Biochemist: What surface does this nanobody cover on its target, a DinB family protein from an unclassified Bacillus?

Structural biologist: A largely helical face that mixes hydrophobic and charged side chains, together with a loop carrying histidine, lysine and tryptophan. Every structure and outcome we discuss is computed, and none comes from a binding measurement.

Biochemist: Here are the sequences, numbered sequentially along each chain, with no antibody numbering scheme.

Target: MENVIDGINRWIGFIPEEFNQMTEKELNHRPLTHKWSKKEILGHLCDSAVNNMNRFIKIQYEEQPYVIQSYNQDQWVLIQKYQDRPLDEVINLFCTLNKQIINIIANTPNDKLSNLCDIGNNQQQSLE

Starting nanobody: QVQLQESGGGLVQAGGSLRLSCAASGSNIFLLDAGWYRQAPGKQRELVAHSVLDSPGKYADSVKGRFTISRDNAKNTVYLQMNSLKPEDTAVYYCNADVLFRGGGDSHYWGQGTQVTVSS

Computed backbone of the complex, before any changes:
Amino acid sequence: MENVIDGINRWIGFIPEEFNQMTEKELNHRPLTHKWSKKEILGHLCDSAVNNMNRFIKIQYEEQPYVIQSYNQDQWVLIQKYQDRPLDEVINLFCTLNKQIINIIANTPNDKLSNLCDIGNNQQQSLE
Amino acid sequence: QVQLQESGGGLVQAGGSLRLSCAASGSNIFLLDAGWYRQAPGKQRELVAHSVLDSPGKYADSVKGRFTISRDNAKNTVYLQMNSLKPEDTAVYYCNADVLFRGGGDSHYWGQGTQVTVSS
Repeated sequence: MENVIDGINRWIGFIPEEFNQMTEKELNHRPLTHKWSKKEILGHLCDSAVNNMNRFIKIQYEEQPYVIQSYNQDQWVLIQKYQDRPLDEVINLFCTLNKQIINIIANTPNDKLSNLCDIGNNQQQSLE
Repeated sequence: QVQLQESGGGLVQAGGSLRLSCAASGSNIFLLDAGWYRQAPGKQRELVAHSVLDSPGKYADSVKGRFTISRDNAKNTVYLQMNSLKPEDTAVYYCNADVLFRGGGDSHYWGQGTQVTVSS
């Protein structure tokens, strides 16, 4: 779990630095009609954080084995309308949600930490 | 400057398999949405498969169940495993990627293409 926390902390530092260097045109541009823009991808990372917080909490009190539920990522991005949000709002949301994930992991009893590893590895390995 | 280099194409008999690789070169890059497109002679370039980060791959109907997209973020490399190949899969396959790009410049790139030929 410590390497998951370290990975999250690196992305909390990395994302604001990289995205703040882009213009609004670059952030909102969809390179192909079926692709997300960079701002929408950042929004998707926020959606992923919300869903992982739910999973990390539920896996600690629900009966084992816990069945991880998927969600409709395209509908979430569509409904959230990240293209219309100021970048600083989306960055702040990303950082705050991921800091809360760190708190949940840090407060998880040792006998339940193995339950979290499978969920956390999926999200954080894609970012690293 | 980012370059996408495809490899793994070639001639294969129907029913065979190939694995394409697309390696992104450049300093301080990270692949976001990356995937594979193909163009047969006389046809428009079409989507084969793409994925955003570690999200499940999205596939054209004609390749579902036969092709699998994957990636290795440590190597900035995207793969396409092509199984049960048919003559209709014959095309030039192009890698396409969006990248995080420090210092400005373009963030959307195409590779030069690799030929896949499936003989009957």

Each step is compared with the best design so far, the reference. What does the nanobody's CDR3 mutation Leu100Ala do?

Structural biologist: It comes out far behind in the prediction. Leu100 rests against the target's Phe14 and Phe19, and with alanine there is no reliable pose for the complex. A methyl group is probably too small to cover that hydrophobic patch.

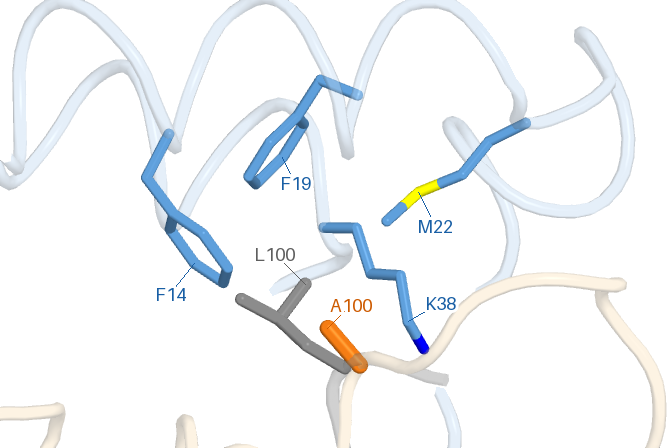
Leu100Ala beside target Phe14, Phe19, Met22 and Lys38, with the old side chain in gray, the new one in orange and target residues in blue. Only one of the repeated predictions is pictured each time, with dashes for its possible hydrogen bonds; some don't hold up in repeat predictions, and the text doesn't count them.

Biochemist: What about Leu53Ile, in CDR2?

Structural biologist: That is predicted to be helpful, and it becomes the reference. Leucine lies against the target's Leu45, whereas isoleucine meets Trp11 and makes a backbone hydrogen bond to His44. Nearby, the binder's Asp54 gains a hydrogen bond to Ser48, while its Ser55 loses one to His44. Branching closer to the backbone may seat the loop better while keeping the side chain hydrophobic.

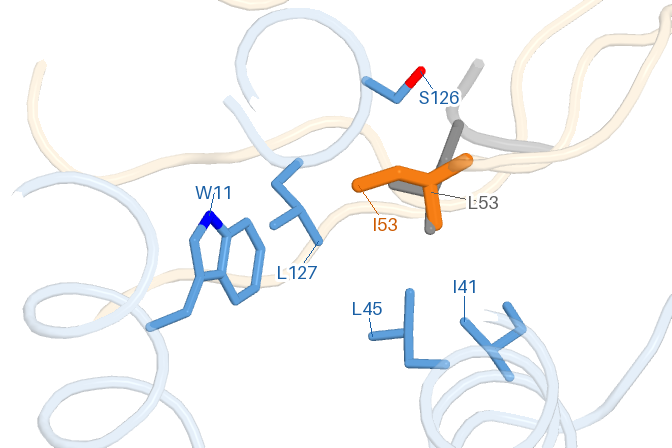
Leu53Ile with target Trp11, Ile41, Leu45, Ser126 and Leu127.

Biochemist: And Asp98Ala, in CDR3?

Structural biologist: The prediction puts it far behind. Asp98 touches the target's Pro31 and forms a salt bridge with Lys35. Alanine cannot pair with a charge, and the variant has no dependable placement on the target, which suggests that this salt bridge helps anchor the nanobody.

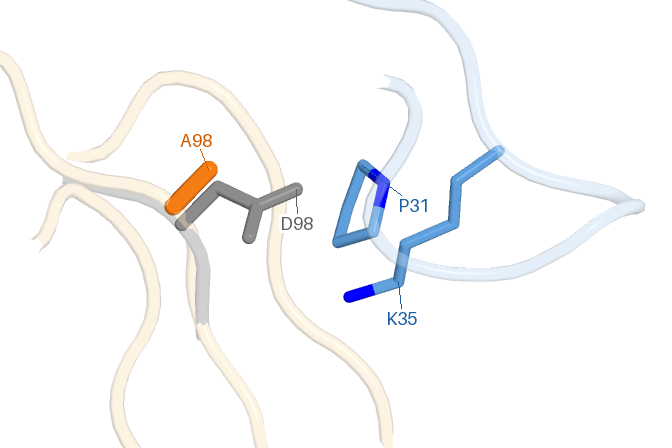
Asp98Ala with target Pro31 and Lys35.

Biochemist: How does Ile53Trp fare?

Structural biologist: It is predicted to be very harmful. Tryptophan keeps the contact with the target's Trp11 and reaches Leu45, Ser126, Leu127 and Glu128, but gives up the backbone hydrogen bond to His44. The binder's Ser55 bonds to His44 again, and its Asp98 leaves Pro31. I infer that the bulky ring disturbs the seating of the loop, despite touching more of the target.

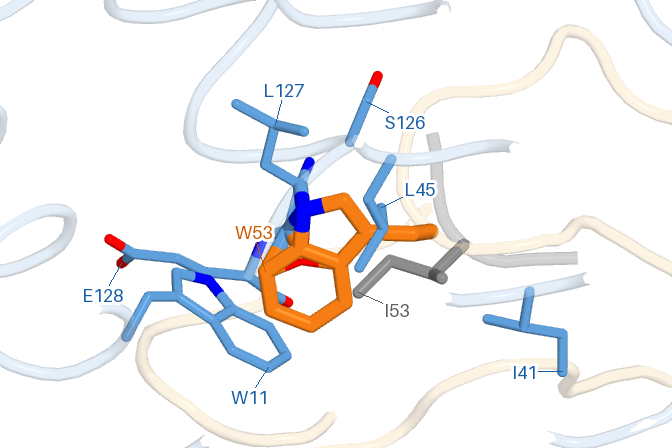
Ile53Trp with target Trp11, Ile41, Leu45, Ser126, Leu127 and Glu128.

Biochemist: What happens with Asp33Tyr, in CDR1?

Structural biologist: This variant falls far behind in the prediction. Asp33 sits against the target's Lys35 and hydrogen-bonds to it through the backbone. With tyrosine, no trustworthy pose emerges. A small acidic residue plausibly suits the space beside that lysine, though I cannot separate the lost charge from the added bulk.

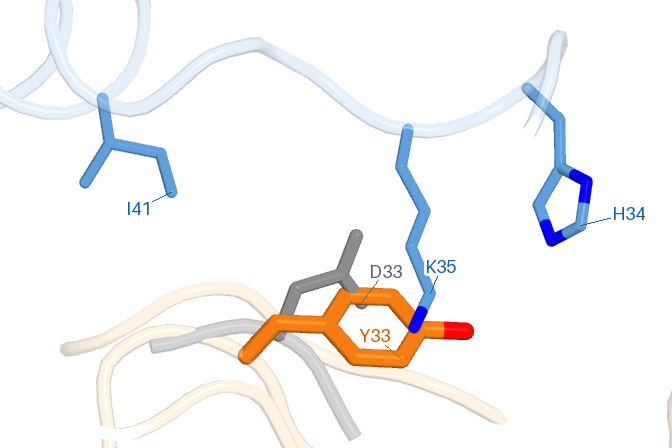
Asp33Tyr with target His34, Lys35 and Ile41.

Biochemist: And Phe30Leu, in the same loop?

Structural biologist: It comes out ahead in the prediction and is carried forward alongside Ile53. Phenylalanine contacts the target's Trp11 and Leu127, while leucine turns to Phe14 and Ile15. The binder's Asp54 now reaches Trp11, and its Leu100 reaches Ile15. The smaller side chain may let all three CDRs settle more closely around this hydrophobic surface.

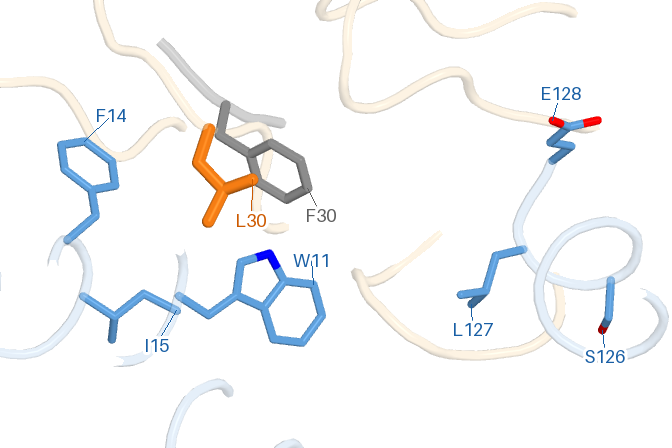
Phe30Leu with target Trp11, Phe14, Ile15, Ser126, Leu127 and Glu128.

Biochemist: What does Phe101Glu do in CDR3?

Structural biologist: It is predicted to be harmless, with no real gain, so the reference keeps phenylalanine. Either residue only grazes the target's Phe14 and Glu18, and a new contact between the binder's Asp106 and the target's His29 makes no evident difference. Position 101 seems peripheral enough to accept very different chemistry.

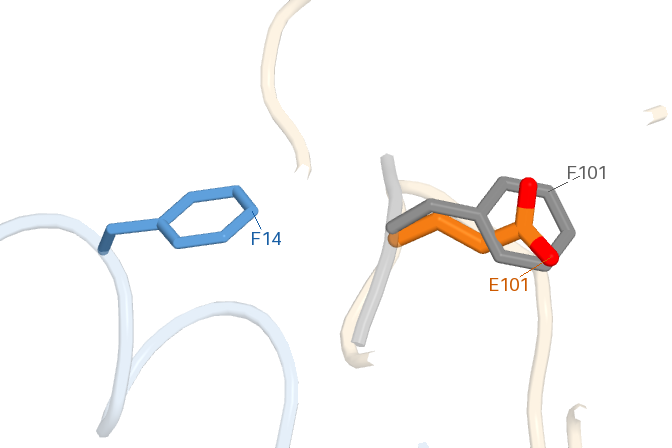
Phe101Glu with target Phe14.

Biochemist: Suppose a step combines Ser55Tyr in CDR2 with Asp98Glu and Val99Ile in CDR3.

Structural biologist: Together they come out behind in the prediction. Tyr55 leans on the target's Gln73, where serine makes a hydrogen bond. Glu98 still touches Pro31, but its salt bridge goes to Lys38 in place of Lys35. Val99 skims Lys38, and Ile99 has no lasting contact.

Elsewhere, the binder's Asp33 and Ile53 lose their backbone hydrogen bonds and its Leu32 leaves Ile41, although residues 30, 53 and 54 find new contacts. Drawing the acid away from Lys35 could be costly, but no single mutation can be blamed.

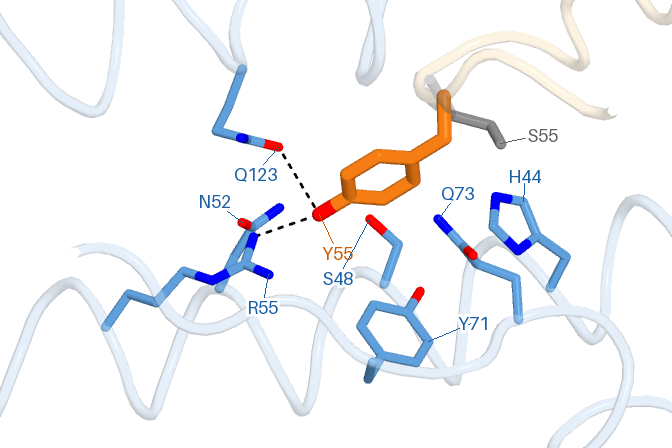
Ser55Tyr with nearby target residues including His44, Ser48, Asn52 and Gln73.

Biochemist: What about Asn96Leu, at the base of CDR3?

Structural biologist: That mutation is predicted to be harmful. Asparagine hydrogen-bonds to the target's Lys35, which leucine's side chain cannot do, and it contacts the target's Leu32 instead. The binder's Asp33 trades its backbone bond to Lys35 for a salt bridge, while its Leu30 and His108 lose contact with the target's Phe14 and Leu32, respectively. The lysine appears to prefer a polar partner here.

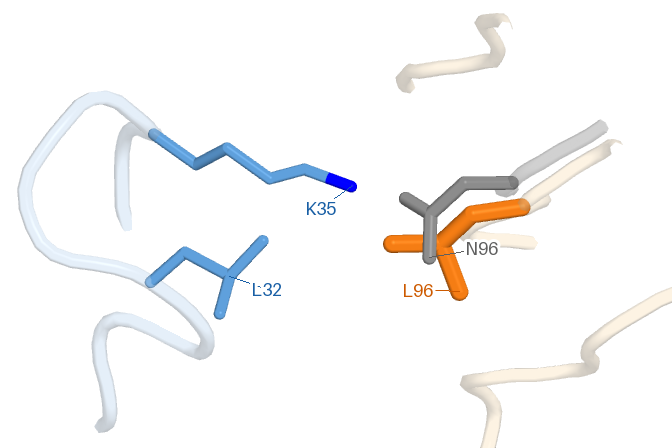
Asn96Leu with target Leu32 and Lys35.

Biochemist: And Leu100Glu?

Structural biologist: It lands far behind in the prediction. In the reference, Leu100 nestles among the target's Phe14, Ile15, Glu18 and Phe19. Glutamate touches Glu18 and Met22, abandoning the aromatic rings and bringing two negative charges close together. The binder's Leu30 and Ile53 also lose hydrophobic contacts, and Asp33 loses its backbone bond. Repulsion and poorer packing probably both contribute.

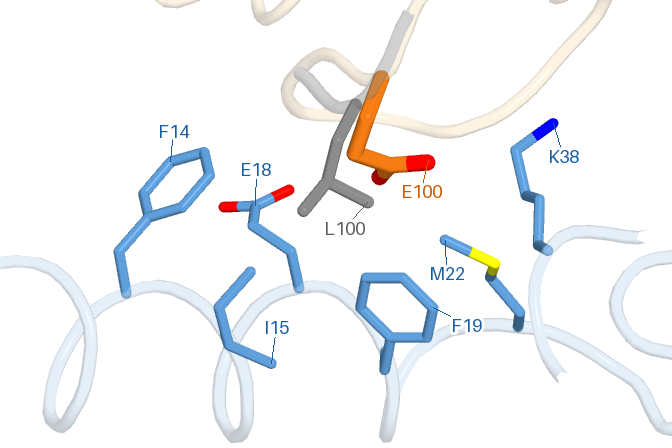
Leu100Glu with target Phe14, Ile15, Glu18, Phe19, Met22 and Lys38.

Biochemist: How does His50Trp do, in CDR2?

Structural biologist: The predicted effect is strongly harmful. Both side chains lie against the target's His34, and the binder's framework residue Leu47 now joins in. The binder's Asp33 again swaps its backbone bond to Lys35 for a salt bridge. The larger ring may crowd the target's loop, but these contact changes don't explain so large a drop.

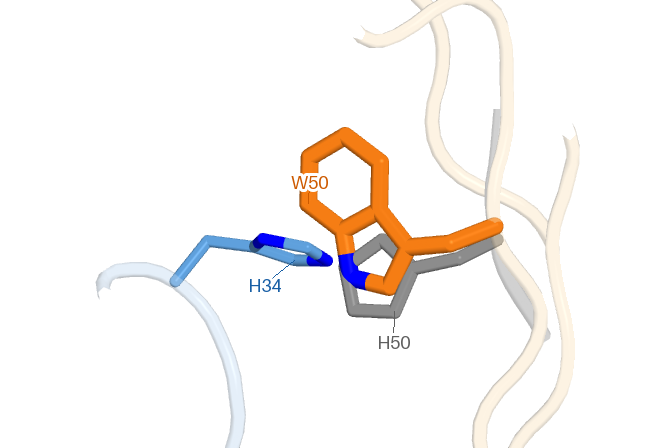
His50Trp with target His34.

Biochemist: What about Asn28Gly in CDR1, Asp54Glu in CDR2 and His108Asn in CDR3, all together?

Structural biologist: This step comes out ahead in the prediction, and all three mutations enter the reference. Residue 28 only brushes the target's Phe14, before and after. Glu54 does what aspartate does, lying against Trp11 and Leu45 and hydrogen-bonding to Ser48 and, through the backbone, to His44. Asn108 keeps histidine's contact with the target's Pro31 but not with its Leu32.

The binder's Leu47 gains His34, while Ser55 loses its bond to Gln73 and Asp98 leaves Pro31. Nothing here clearly accounts for the gain, and none of the mutations can take the credit alone.

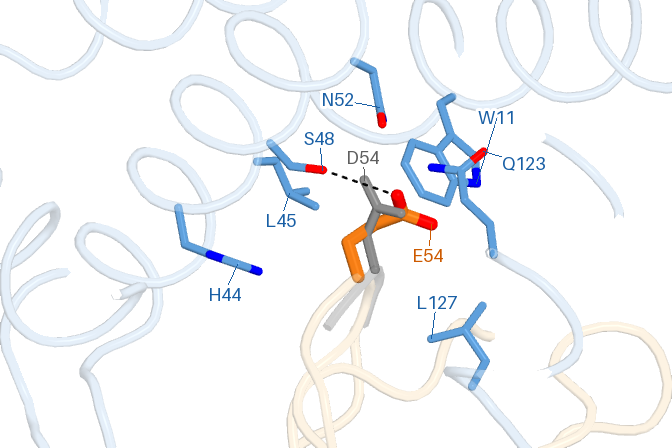
Asp54Glu with nearby target residues including Trp11, His44, Leu45 and Ser48.

Biochemist: What does Leu100Phe do?

Structural biologist: It is predicted to be very harmful. Phenylalanine keeps leucine's partners on the target, Phe14, Ile15, Glu18 and Phe19, and adds Met22. The binder's Arg102 and Ser107 gain contacts too, but its Leu30 comes off Ile15, Ile53 off Leu45 and Asp106 off Glu26. Taken with alanine and glutamate, this suggests a site that needs a hydrophobic side chain of about leucine's size and shape.

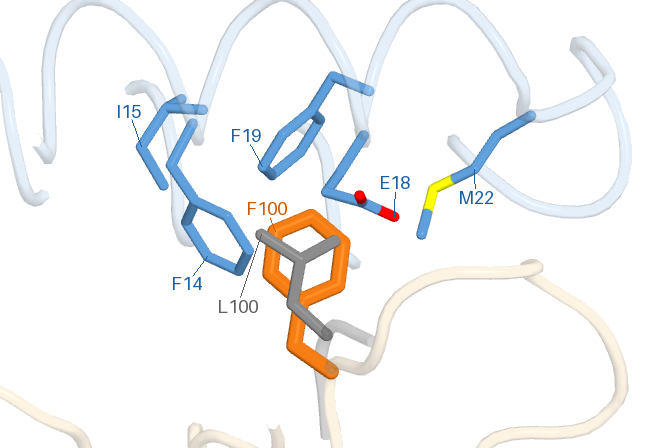
Leu100Phe with target Phe14, Ile15, Glu18, Phe19 and Met22.

Biochemist: And Ser107Gly, further along CDR3?

Structural biologist: That is predicted to be harmless, about level with the reference, so serine stays. Neither residue makes more than glancing contact with the target's Lys38. The loop does rearrange: Leu100 reaches Lys38 and Arg102 reaches Phe14, while Gly103 loses its backbone bond to Glu18. The binder's Asp106 leaves Glu26 and its salt bridge with Lys38, approaching the like-charged Glu18. The gains and losses may offset each other.

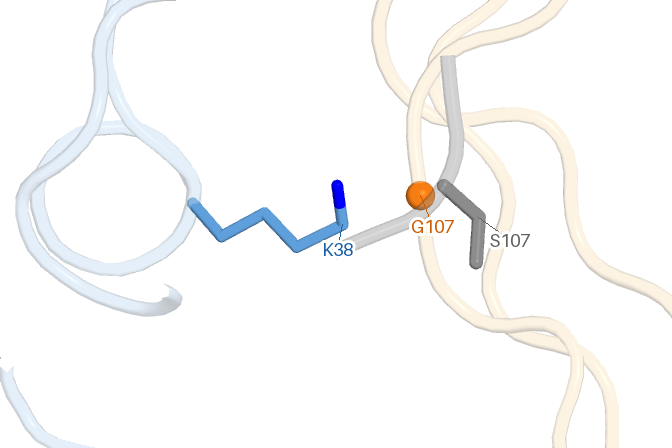
Ser107Gly with target Lys38.

Biochemist: What happens with Asp33Met, Ser55Gln and Asp98Leu together, across the three CDRs?

Structural biologist: The combination comes out far behind in the prediction. In the reference, both aspartates engage the target's Lys35, while Ser55 hardly reaches His44 and Gln73. The variant has no convincing pose, so its contacts are unknown. Replacing both acids with hydrophobic residues fits the earlier losses at positions 33 and 98, though this step cannot apportion the damage.

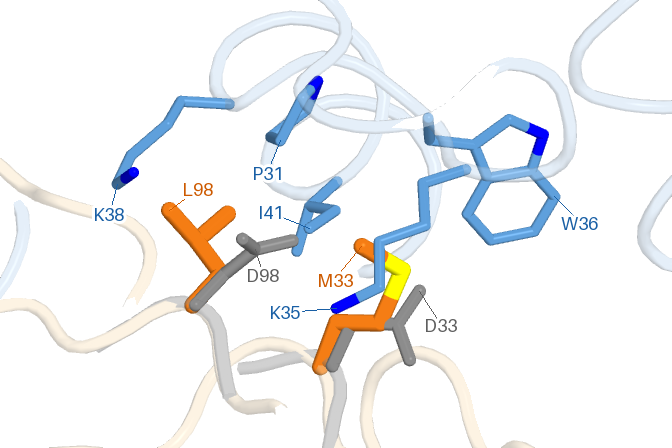
Asp33Met and Asp98Leu, with the variant laid onto the earlier design's pose, beside target Pro31, Lys35, Trp36, Lys38 and Ile41.

Biochemist: Which design is best overall?

Structural biologist: The one carrying Asn28Gly, Phe30Leu, Leu53Ile, Asp54Glu and His108Asn. It comes out far ahead of the start in the prediction, and its interface is modelled with confidence.

Final nanobody: QVQLQESGGGLVQAGGSLRLSCAASGSGILLLDAGWYRQAPGKQRELVAHSVIESPGKYADSVKGRFTISRDNAKNTVYLQMNSLKPEDTAVYYCNADVLFRGGGDSNYWGQGTQVTVSS

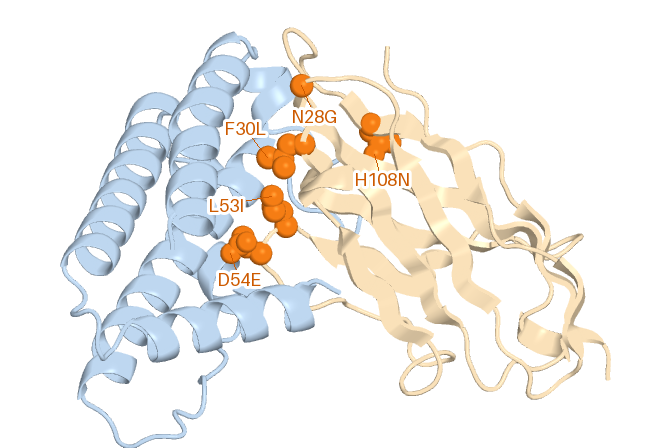
The whole final complex, with the target in pale blue, the binder in pale orange and the side chains that differ from the start as orange spheres.

Biochemist: So what does this target want from a binder?

Structural biologist: The predictions favor medium-sized aliphatic side chains on its hydrophobic surface: the binder's Leu100 against Phe14, Ile15 and Phe19, Leu30 against Ile15, and Ile53 against Trp11 and Leu45. Aromatic rings fare worse at all three positions, and position 100 also rejects alanine and glutamate.

Around the target's Lys35, they favor short polar partners: Asp98 for the salt bridge, Asn96 for a hydrogen bond and Asp33 alongside. The binder's His50 suits the target's His34, with Tyr37 supporting it, and Glu54 hydrogen-bonds to His44 and Ser48. Positions 101 and 107 look tolerant. Avoid removing the polar groups around Lys35, and avoid adding bulk at positions 50, 53 or 100 just to touch more of the target.